Target, a bacterial DUF7716 domain-containing protein (possibly a single domain of it): MKTVKGFDGLLVEAKNKTLPNVGWLYVDKDFDLDSKMDILNKNYYLAETNDESFDMQENDELRTFLESPTFCDIVDNKLEHHPNSTKDELLDAVVYYLEEDDFLD

Starting design, an 88-residue minibinder: SRLSEREREAVRRYGEDQAEVLAILLERREFRQQVEAVVRNPRWKPMLSRYIRRRAERILRRRGRAEPLPSVEELVEASIEVLREAAQ

Computed backbone of the complex, before any changes:
Amino acid sequence: MKTVKGFDGLLVEAKNKTLPNVGWLYVDKDFDLDSKMDILNKNYYLAETNDESFDMQENDELRTFLESPTFCDIVDNKLEHHPNSTKDELLDAVVYYLEEDDFLD
Amino acid sequence: SRLSEREREAVRRYGEDQAEVLAILLERREFRQQVEAVVRNPRWKPMLSRYIRRRAERILRRRGRAEPLPSVEELVEASIEVLREAAQ
Repeated sequence: MKTVKGFDGLLVEAKNKTLPNVGWLYVDKDFDLDSKMDILNKNYYLAETNDESFDMQENDELRTFLESPTFCDIVDNKLEHHPNSTKDELLDAVVYYLEEDDFLD
Repeated sequence: SRLSEREREAVRRYGEDQAEVLAILLERREFRQQVEAVVRNPRWKPMLSRYIRRRAERILRRRGRAEPLPSVEELVEASIEVLREAAQ
């Protein structure tokens, strides 16, 4: 299991294409999906094997954040439309998807 | 990403609403990756089912459909079948 610190850490993984090709990004059970502060500052957990991913799905101390390929595509879509997007603009795209189930261009 | 000719042919076998939803979903690279993962390991089905439920509801609502959504389970199986046939 790999731990990624904050939204900045996730963006580094996404840009380097080192996020999982399948499965979920996980967060602690107390993570508030409606909180930009939690999204910015709290940890994300990545499975390193398929068996670990299935174990993490059953772990009551974890909850799901987003599917990993979905997170990557949110970032890629925003950057495709606005290549100079800031961290805050990328964060807004992620928040929009969590709320609206759609990409923010 | 556009549907391949094989994928377009495979989608035509399904009913009008199901085919429309399948075609839209299959154009998304992240969806195709998830379907391929389910083909290799069916334990990924819950992930795919959740994705389909969210996206199918939005697709049909945007087109003004008031009809009941296609079964998520049927969309999962249809997605798997379309990609299997396209890979031949």

The site on the target combines a largely nonpolar patch (V22, G23, W24 and F54) with acidic residues, including helical D73 and the stretch from E100 to D102. The binder meets it mainly through helices 3 and 4, placing A37, W44 and M47 on the patch and several arginines beside the acids. All structures and effects on binding described here are computed predictions, not laboratory measurements. Each mutant is made from, and compared with, the best design so far, called the parent.

## Mutant 1: W44S

W44S is expected to hurt binding. In the parent, W44 on helix 4 rests against target V22, G23, S53 and F54, whereas the mutant cannot be placed on the target with confidence. Serine is probably too small and polar to replace the indole ring on this surface.

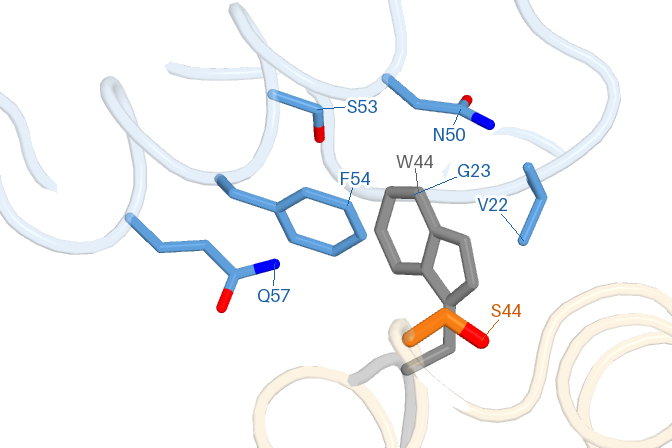
W44S is overlaid on the parent's pose near target V22, G23, S53 and F54, with the old side chain in gray, the new one in orange and target residues in blue. In every panel, a dashed line is a polar contact in that particular model; the text follows the consensus of the predictions, so the two can differ.

## Mutant 2: Q34I/A37I

Q34I/A37I gives a poorer predicted binder. Both positions lie on helix 3, where Q34 grazes target E67, P69 and T70, and A37 sits against target V22. With two isoleucines, no reliable binding mode emerges. A branched side chain may crowd the alanine's site, but the substitutions are not tested separately.

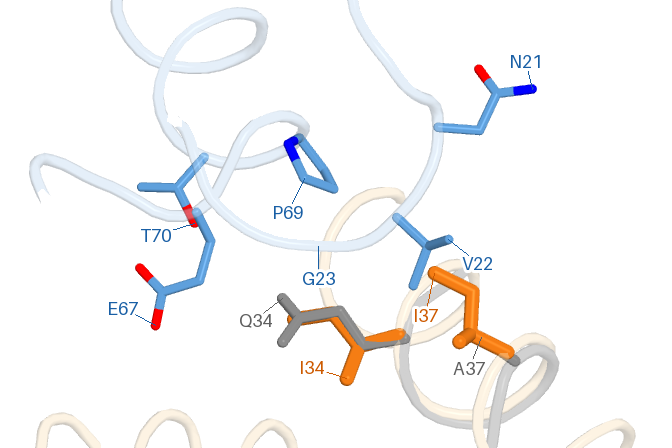
Q34I/A37I is overlaid on the parent's pose beside target V22, E67, P69 and T70.

## Mutant 3: E67S

E67S, in a binder loop, is expected to hurt. The binder's E67 has no persistent partner on the target, yet the mutant's placement becomes uncertain. The contacts do not explain this result, and the starting design remains the parent.

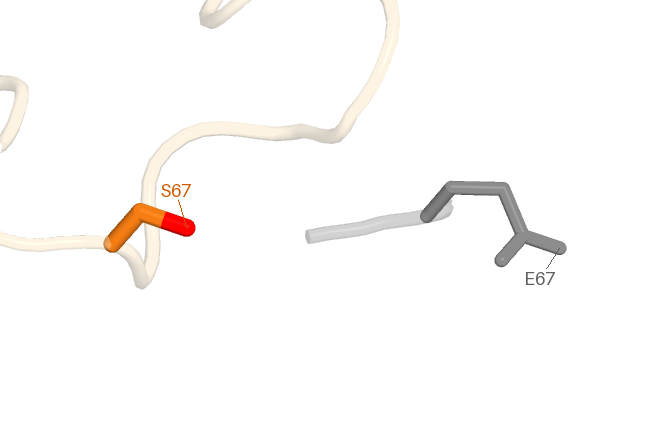
Binder E67S is overlaid on the parent's pose, with no target residue close enough to draw.

## Mutant 4: R62Y

R62Y yields a far better predicted binder and becomes the parent. R62 on helix 4 forms a salt bridge with target D102, while the tyrosine makes no lasting contact. The gains appear elsewhere: binder R28 hydrogen-bonds to target Y97 and lies against F103, and binder R29 pairs with target E80. The benefit therefore seems indirect, perhaps reflecting how the binder settles onto the site.

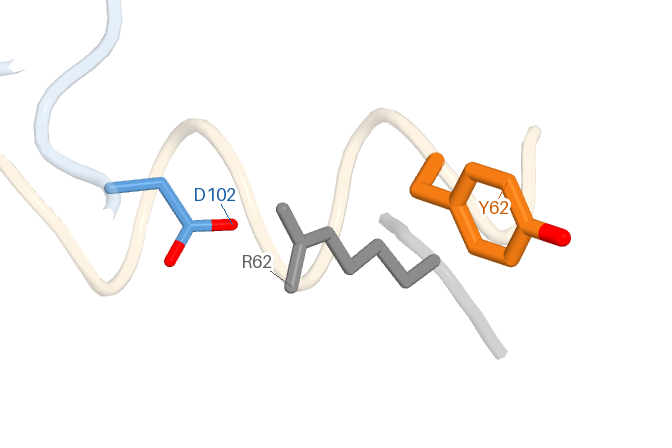
R62Y is shown with target D102.

## Mutant 5: E30K/R55E

E30K/R55E is expected to hurt greatly. E30 on helix 3 contacts target P69, T70, D73 and F103, and R55 on helix 4 forms a salt bridge with target E67 and a hydrogen bond with Y97. The double charge reversal leaves no credible complex. Lysine might relieve repulsion near target D73, but a glutamate at binder position 55 would face target E67 and D101, which could outweigh any relief.

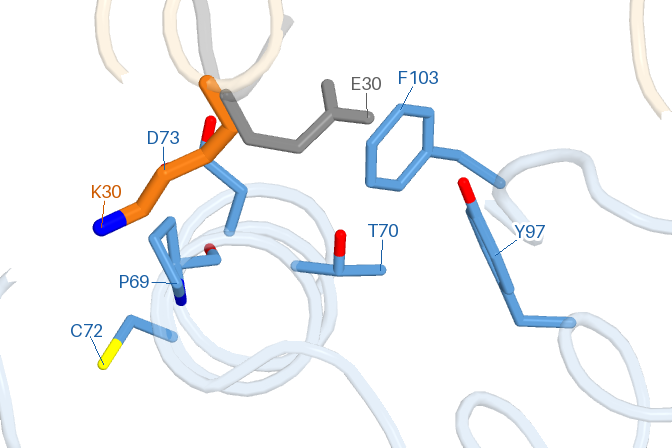
E30K is overlaid on the parent's pose among target P69, T70, D73 and F103.

## Mutant 6: Q33M/M47F

With Q33M/M47F, the design is a much poorer predicted binder. Q33 on helix 3 hydrogen-bonds to the backbone of target N21 and touches P69, while M47 on helix 4 lies against target V22 and W24. The mutant has no well-defined position. Methionine cannot donate that hydrogen bond, and a rigid phenyl ring may fit less easily than a flexible chain; either could be responsible.

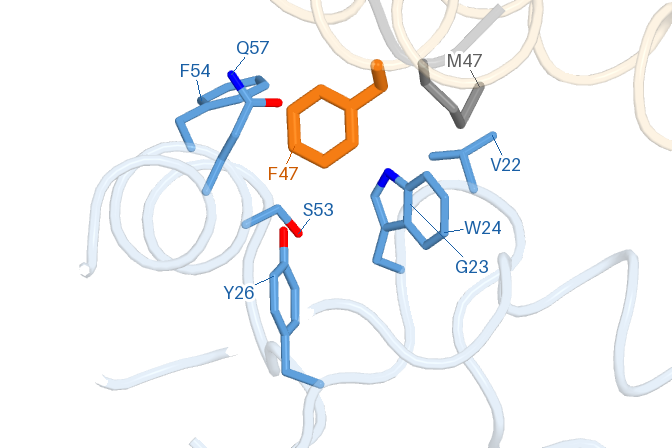
M47F is shown with target V22, W24, Y26 and F54.

## Mutant 7: A37Q

A37Q is expected to hurt severely. The alanine's methyl group meets target V22, and with glutamine there the binder no longer docks convincingly. Helix 3 probably passes too close to this target loop to admit a larger residue, a reading that also fits Q34I/A37I.

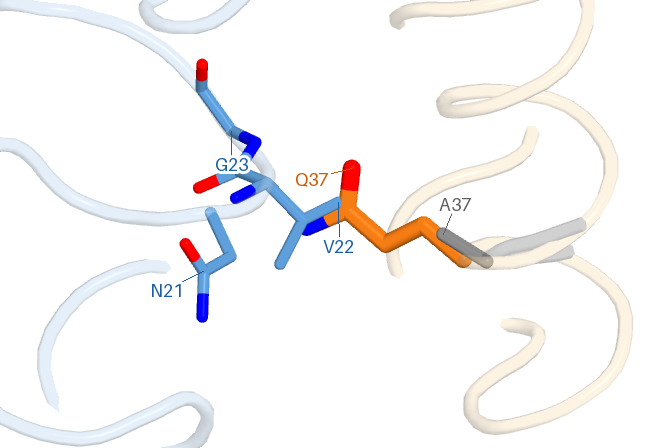
A37Q is overlaid on the parent's pose next to target N21, V22 and G23.

## Mutant 8: R50K/R55N

R50K/R55N, both on helix 4, makes a far poorer predicted binder. The parent's R50 leans on target W24 and hydrogen-bonds to T64, while its R55 engages target E67, Y97 and D101. No dependable arrangement is found for the mutant. Lysine keeps the charge but lacks the flat guanidinium group, and asparagine gives up both charge and reach, so either change may contribute.

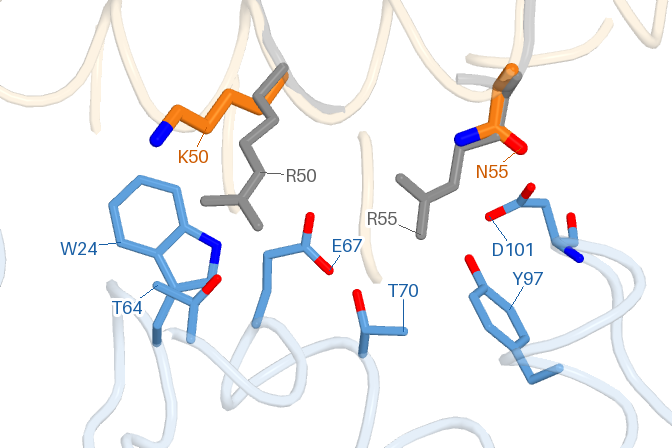
R50K/R55N is overlaid on the parent's pose with target W24, T64, E67, Y97 and D101.

## Mutant 9: N41L/R58G

N41L/R58G is expected to hurt substantially. Binder loop residue N41 only brushes target N50 and F54. R58 on helix 4 does more, forming salt bridges with target E100 and D101 and hydrogen bonds to the backbone of E99 and E100. The mutant's docking is unresolved. Glycine removes these interactions and tends to destabilize helices, making it the likelier, though unproven, cause.

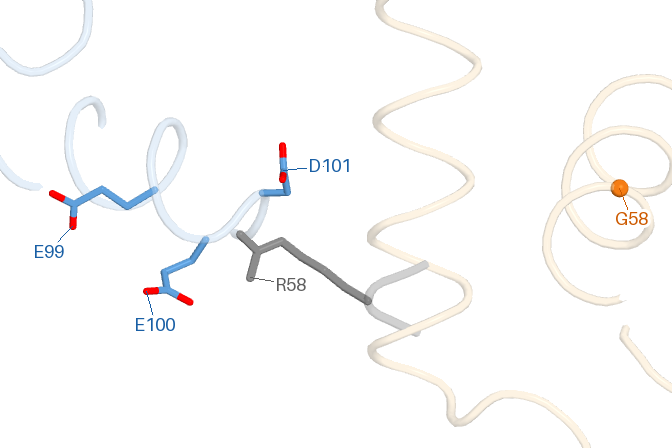
R58G is overlaid on the parent's pose beside target E99, E100 and D101.

## Mutant 10: R43F/R58S

The R43F/R58S mutant is a much poorer predicted binder. In the parent, R43 on helix 4 lies along target F54, and phenylalanine could in principle keep that contact, but no trustworthy complex results. Serine lacks the length and charge that link binder R58 to target E100 and D101. A need for R58 would fit this mutant and the previous one, although neither isolates it.

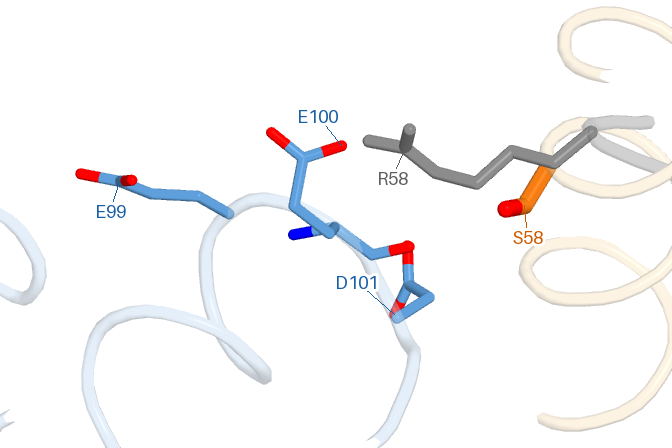
R58S is overlaid on the parent's pose near target E99, E100 and D101.

## Mutant 11: R50L/R55M

R50L/R55M is expected to hurt a great deal. Two helix 4 arginines become nonpolar, and the binder loses its defined placement. Leucine and methionine retain some bulk but cannot reproduce the hydrogen bonds to target T64 and Y97 or the salt bridge to target E67. Hydrophobic contact alone appears insufficient at one or both positions.

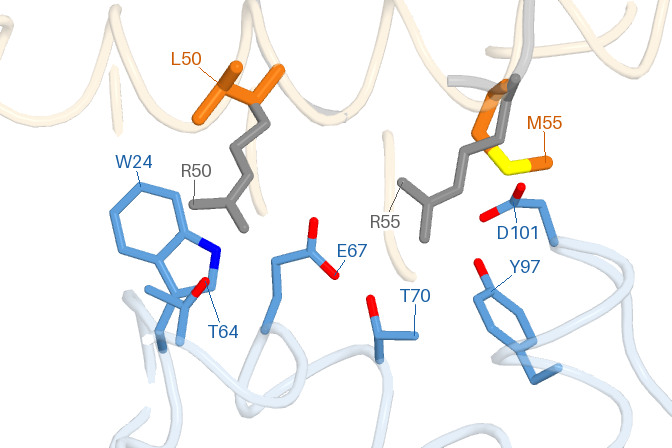
R50L/R55M is overlaid on the parent's pose with target W24, T64, E67 and Y97.

## Mutant 12: N41Q/Y51R

N41Q/Y51R produces a far poorer predicted binder. Both parent residues make only glancing contacts, N41 with target N50 and F54, and Y51 on helix 4 with target E67, T70 and Y97. An arginine near target E67 looks complementary, yet the mutant is not reliably positioned. Such light contacts do not account for so large a loss.

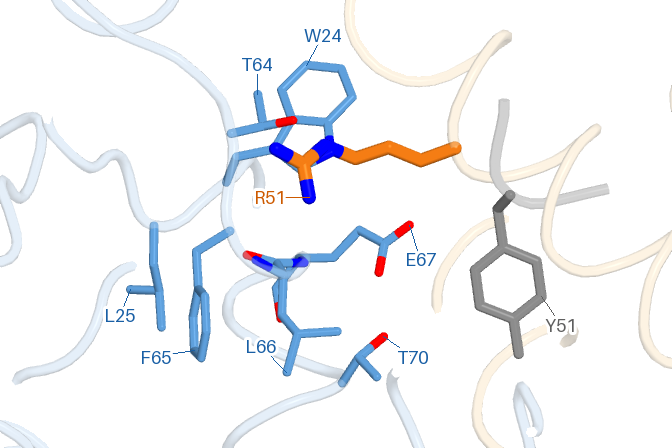
Y51R is overlaid on the parent's pose near target W24, T64, E67 and T70.

## Mutant 13: R29K

R29K is expected to hurt markedly. R29 on helix 3 forms salt bridges with target D73 and E80, whereas the lysine holds no stable contact. Binder R28 also loses target F103 and binder E30 loses target P69 and T70, although binder M47 gains target E67. Positive charge alone seems inadequate here; arginine's reach and multiple hydrogen-bond donors probably matter.

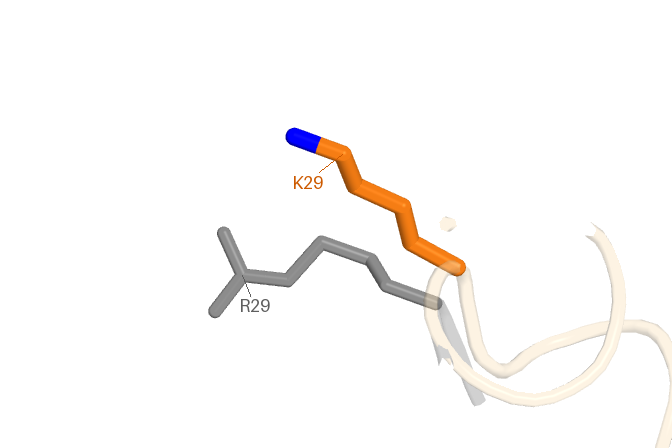
R29K is shown with the parent overlaid on the mutant's pose and no target residue close enough to draw.

## Mutant 14: Q34Y

Q34Y is expected to help, and it is carried forward. Binder Q34 contacts only target E67, while the tyrosine hydrogen-bonds to E67 and also covers V22 and G23. Its ring and hydroxyl plausibly suit this border between nonpolar and acidic surfaces.

The binder also shifts. Its R29 gains target P69 and trades the salt bridge with E80 for one with D76, its Q33 settles against target N21, and its R28 loses links to target D101 and D102.

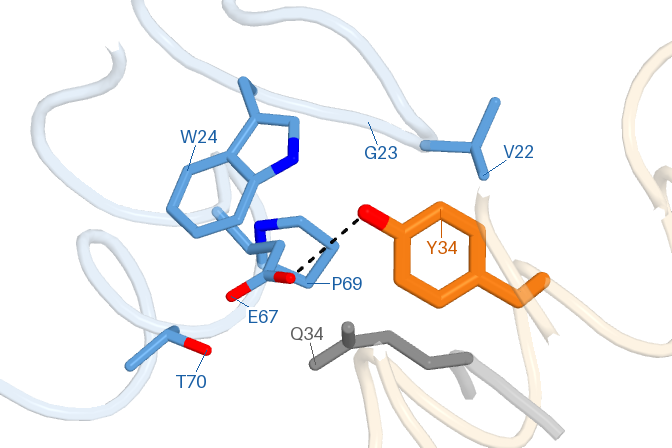
Q34Y is shown with target V22, G23, W24 and E67.

## Mutant 15: E16G/Y62R

E16G/Y62R gives a better predicted binder and becomes the parent. Binder loop position 16 has no regular target contact before or after, and the restored R62 merely skims target D101. Binder R29 gains a hydrogen bond to the backbone of target P69 and loses its salt bridge with D76. Both substitutions make the binder more positive, which may suit an acidic target, but their shares are unknown. Y62 is evidently dispensable in this background.

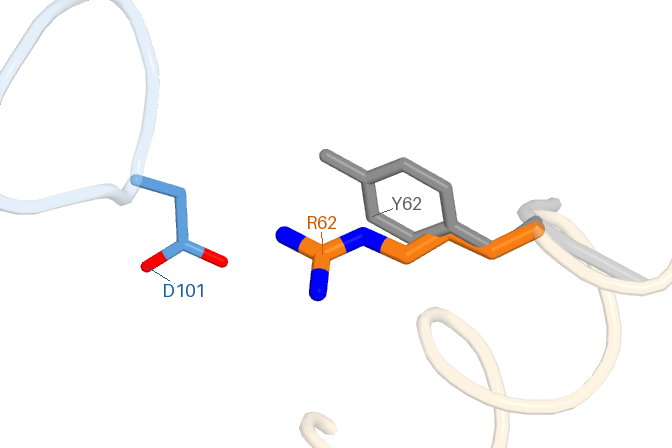
Y62R is shown with target D101.

## Mutant 16: R29Q/R55L

R29Q/R55L is expected to hurt heavily. In the parent, R29 holds target D73 and the backbone of P69, while binder R55 now pairs with target D101. Neither replacement can form a salt bridge, and the mutant finds no clear binding mode, probably because each interface helix loses a charged anchor.

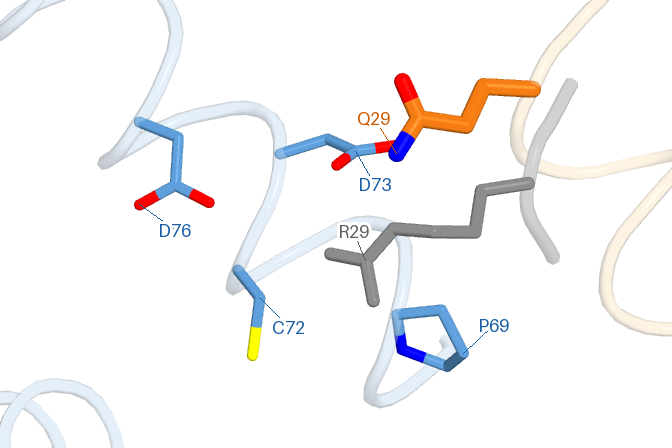
R29Q is overlaid on the parent's pose beside target P69, C72, D73 and D76.

## Mutant 17: R29P

R29P leaves a far poorer predicted binder. Proline cannot reproduce the arginine's bonds to target P69 and D73, and the modelled complex becomes unreliable. It may also distort helix 3, although R29K suggests that losing the arginine is damaging enough.

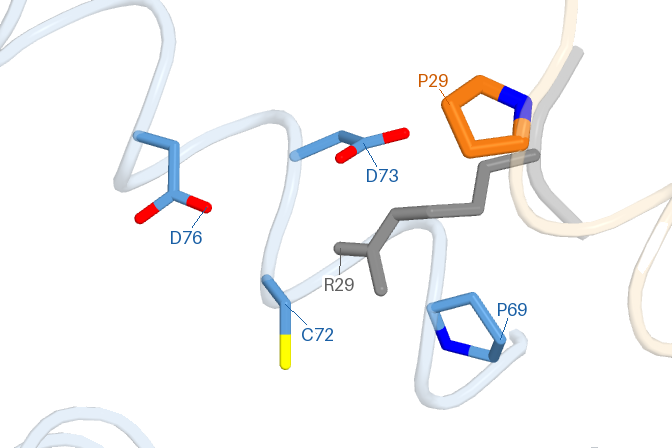
R29P is overlaid on the parent's pose near target P69, C72, D73 and D76.

## Mutant 18: W44Q

W44Q is expected to hurt considerably. The parent's W44 spans target V22, G23, N50, S53 and F54 and hydrogen-bonds to N50. Glutamine could also donate a hydrogen bond, yet the mutant has no convincing placement. Together with W44S, this points to the broad aromatic surface as the feature that matters.

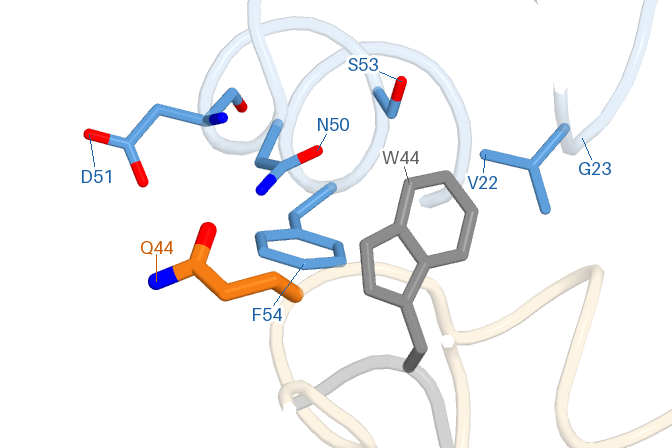
W44Q is overlaid on the parent's pose among target V22, G23, N50, S53 and F54.

## Final design

The best design is the E16G/Y62R mutant: SRLSEREREAVRRYGGDQAEVLAILLERREFRQYVEAVVRNPRWKPMLSRYIRRRAERILRRRGRAEPLPSVEELVEASIEVLREAAQ

Because position 62 has returned to arginine, it differs from the start only by E16G/Q34Y. It is a far better predicted binder than the starting design, and its interface is modelled with confidence.

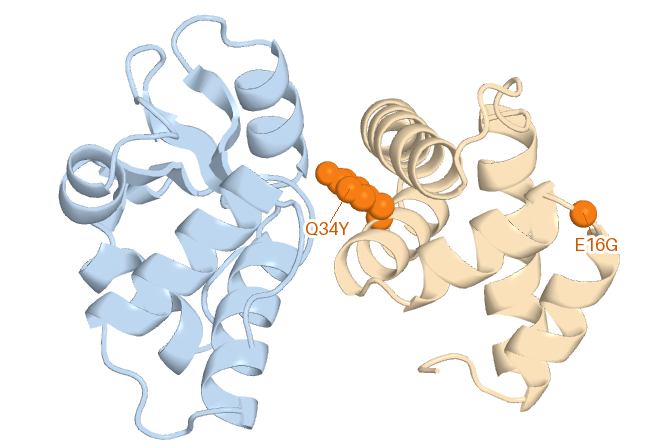
The final complex is shown with the target in pale blue, the binder in pale orange and the side chains that differ from the start as orange spheres.

## What the target favors

On the nonpolar patch, the predictions favor tryptophan at binder position 44, covering target V22, G23 and F54, and a small residue such as alanine at binder position 37. Tyrosine at binder position 34 extends this coverage while hydrogen-bonding to target E67. Binder Q33, N41, R43, M47 and Y51 supply surrounding contacts, though none is tested alone.

Against the acidic surface, the predictions favor arginine. The clearest case is binder R29, which engages target D73 and P69 and is not replaceable even by lysine. Binder R55 and R58 pair with target D101 and also appear important, on evidence from double mutants only. Binder R28, at target Y97 and F103, and binder R54, at target W24 and E67, contribute contacts but are never varied.

The changes to avoid, by these predictions, are smaller polar residues at binder position 44, added bulk at 37, and replacement of the arginines at 29, 55 and 58. Residues without lasting target contacts also call for care, since changing them can alter predicted binding as well.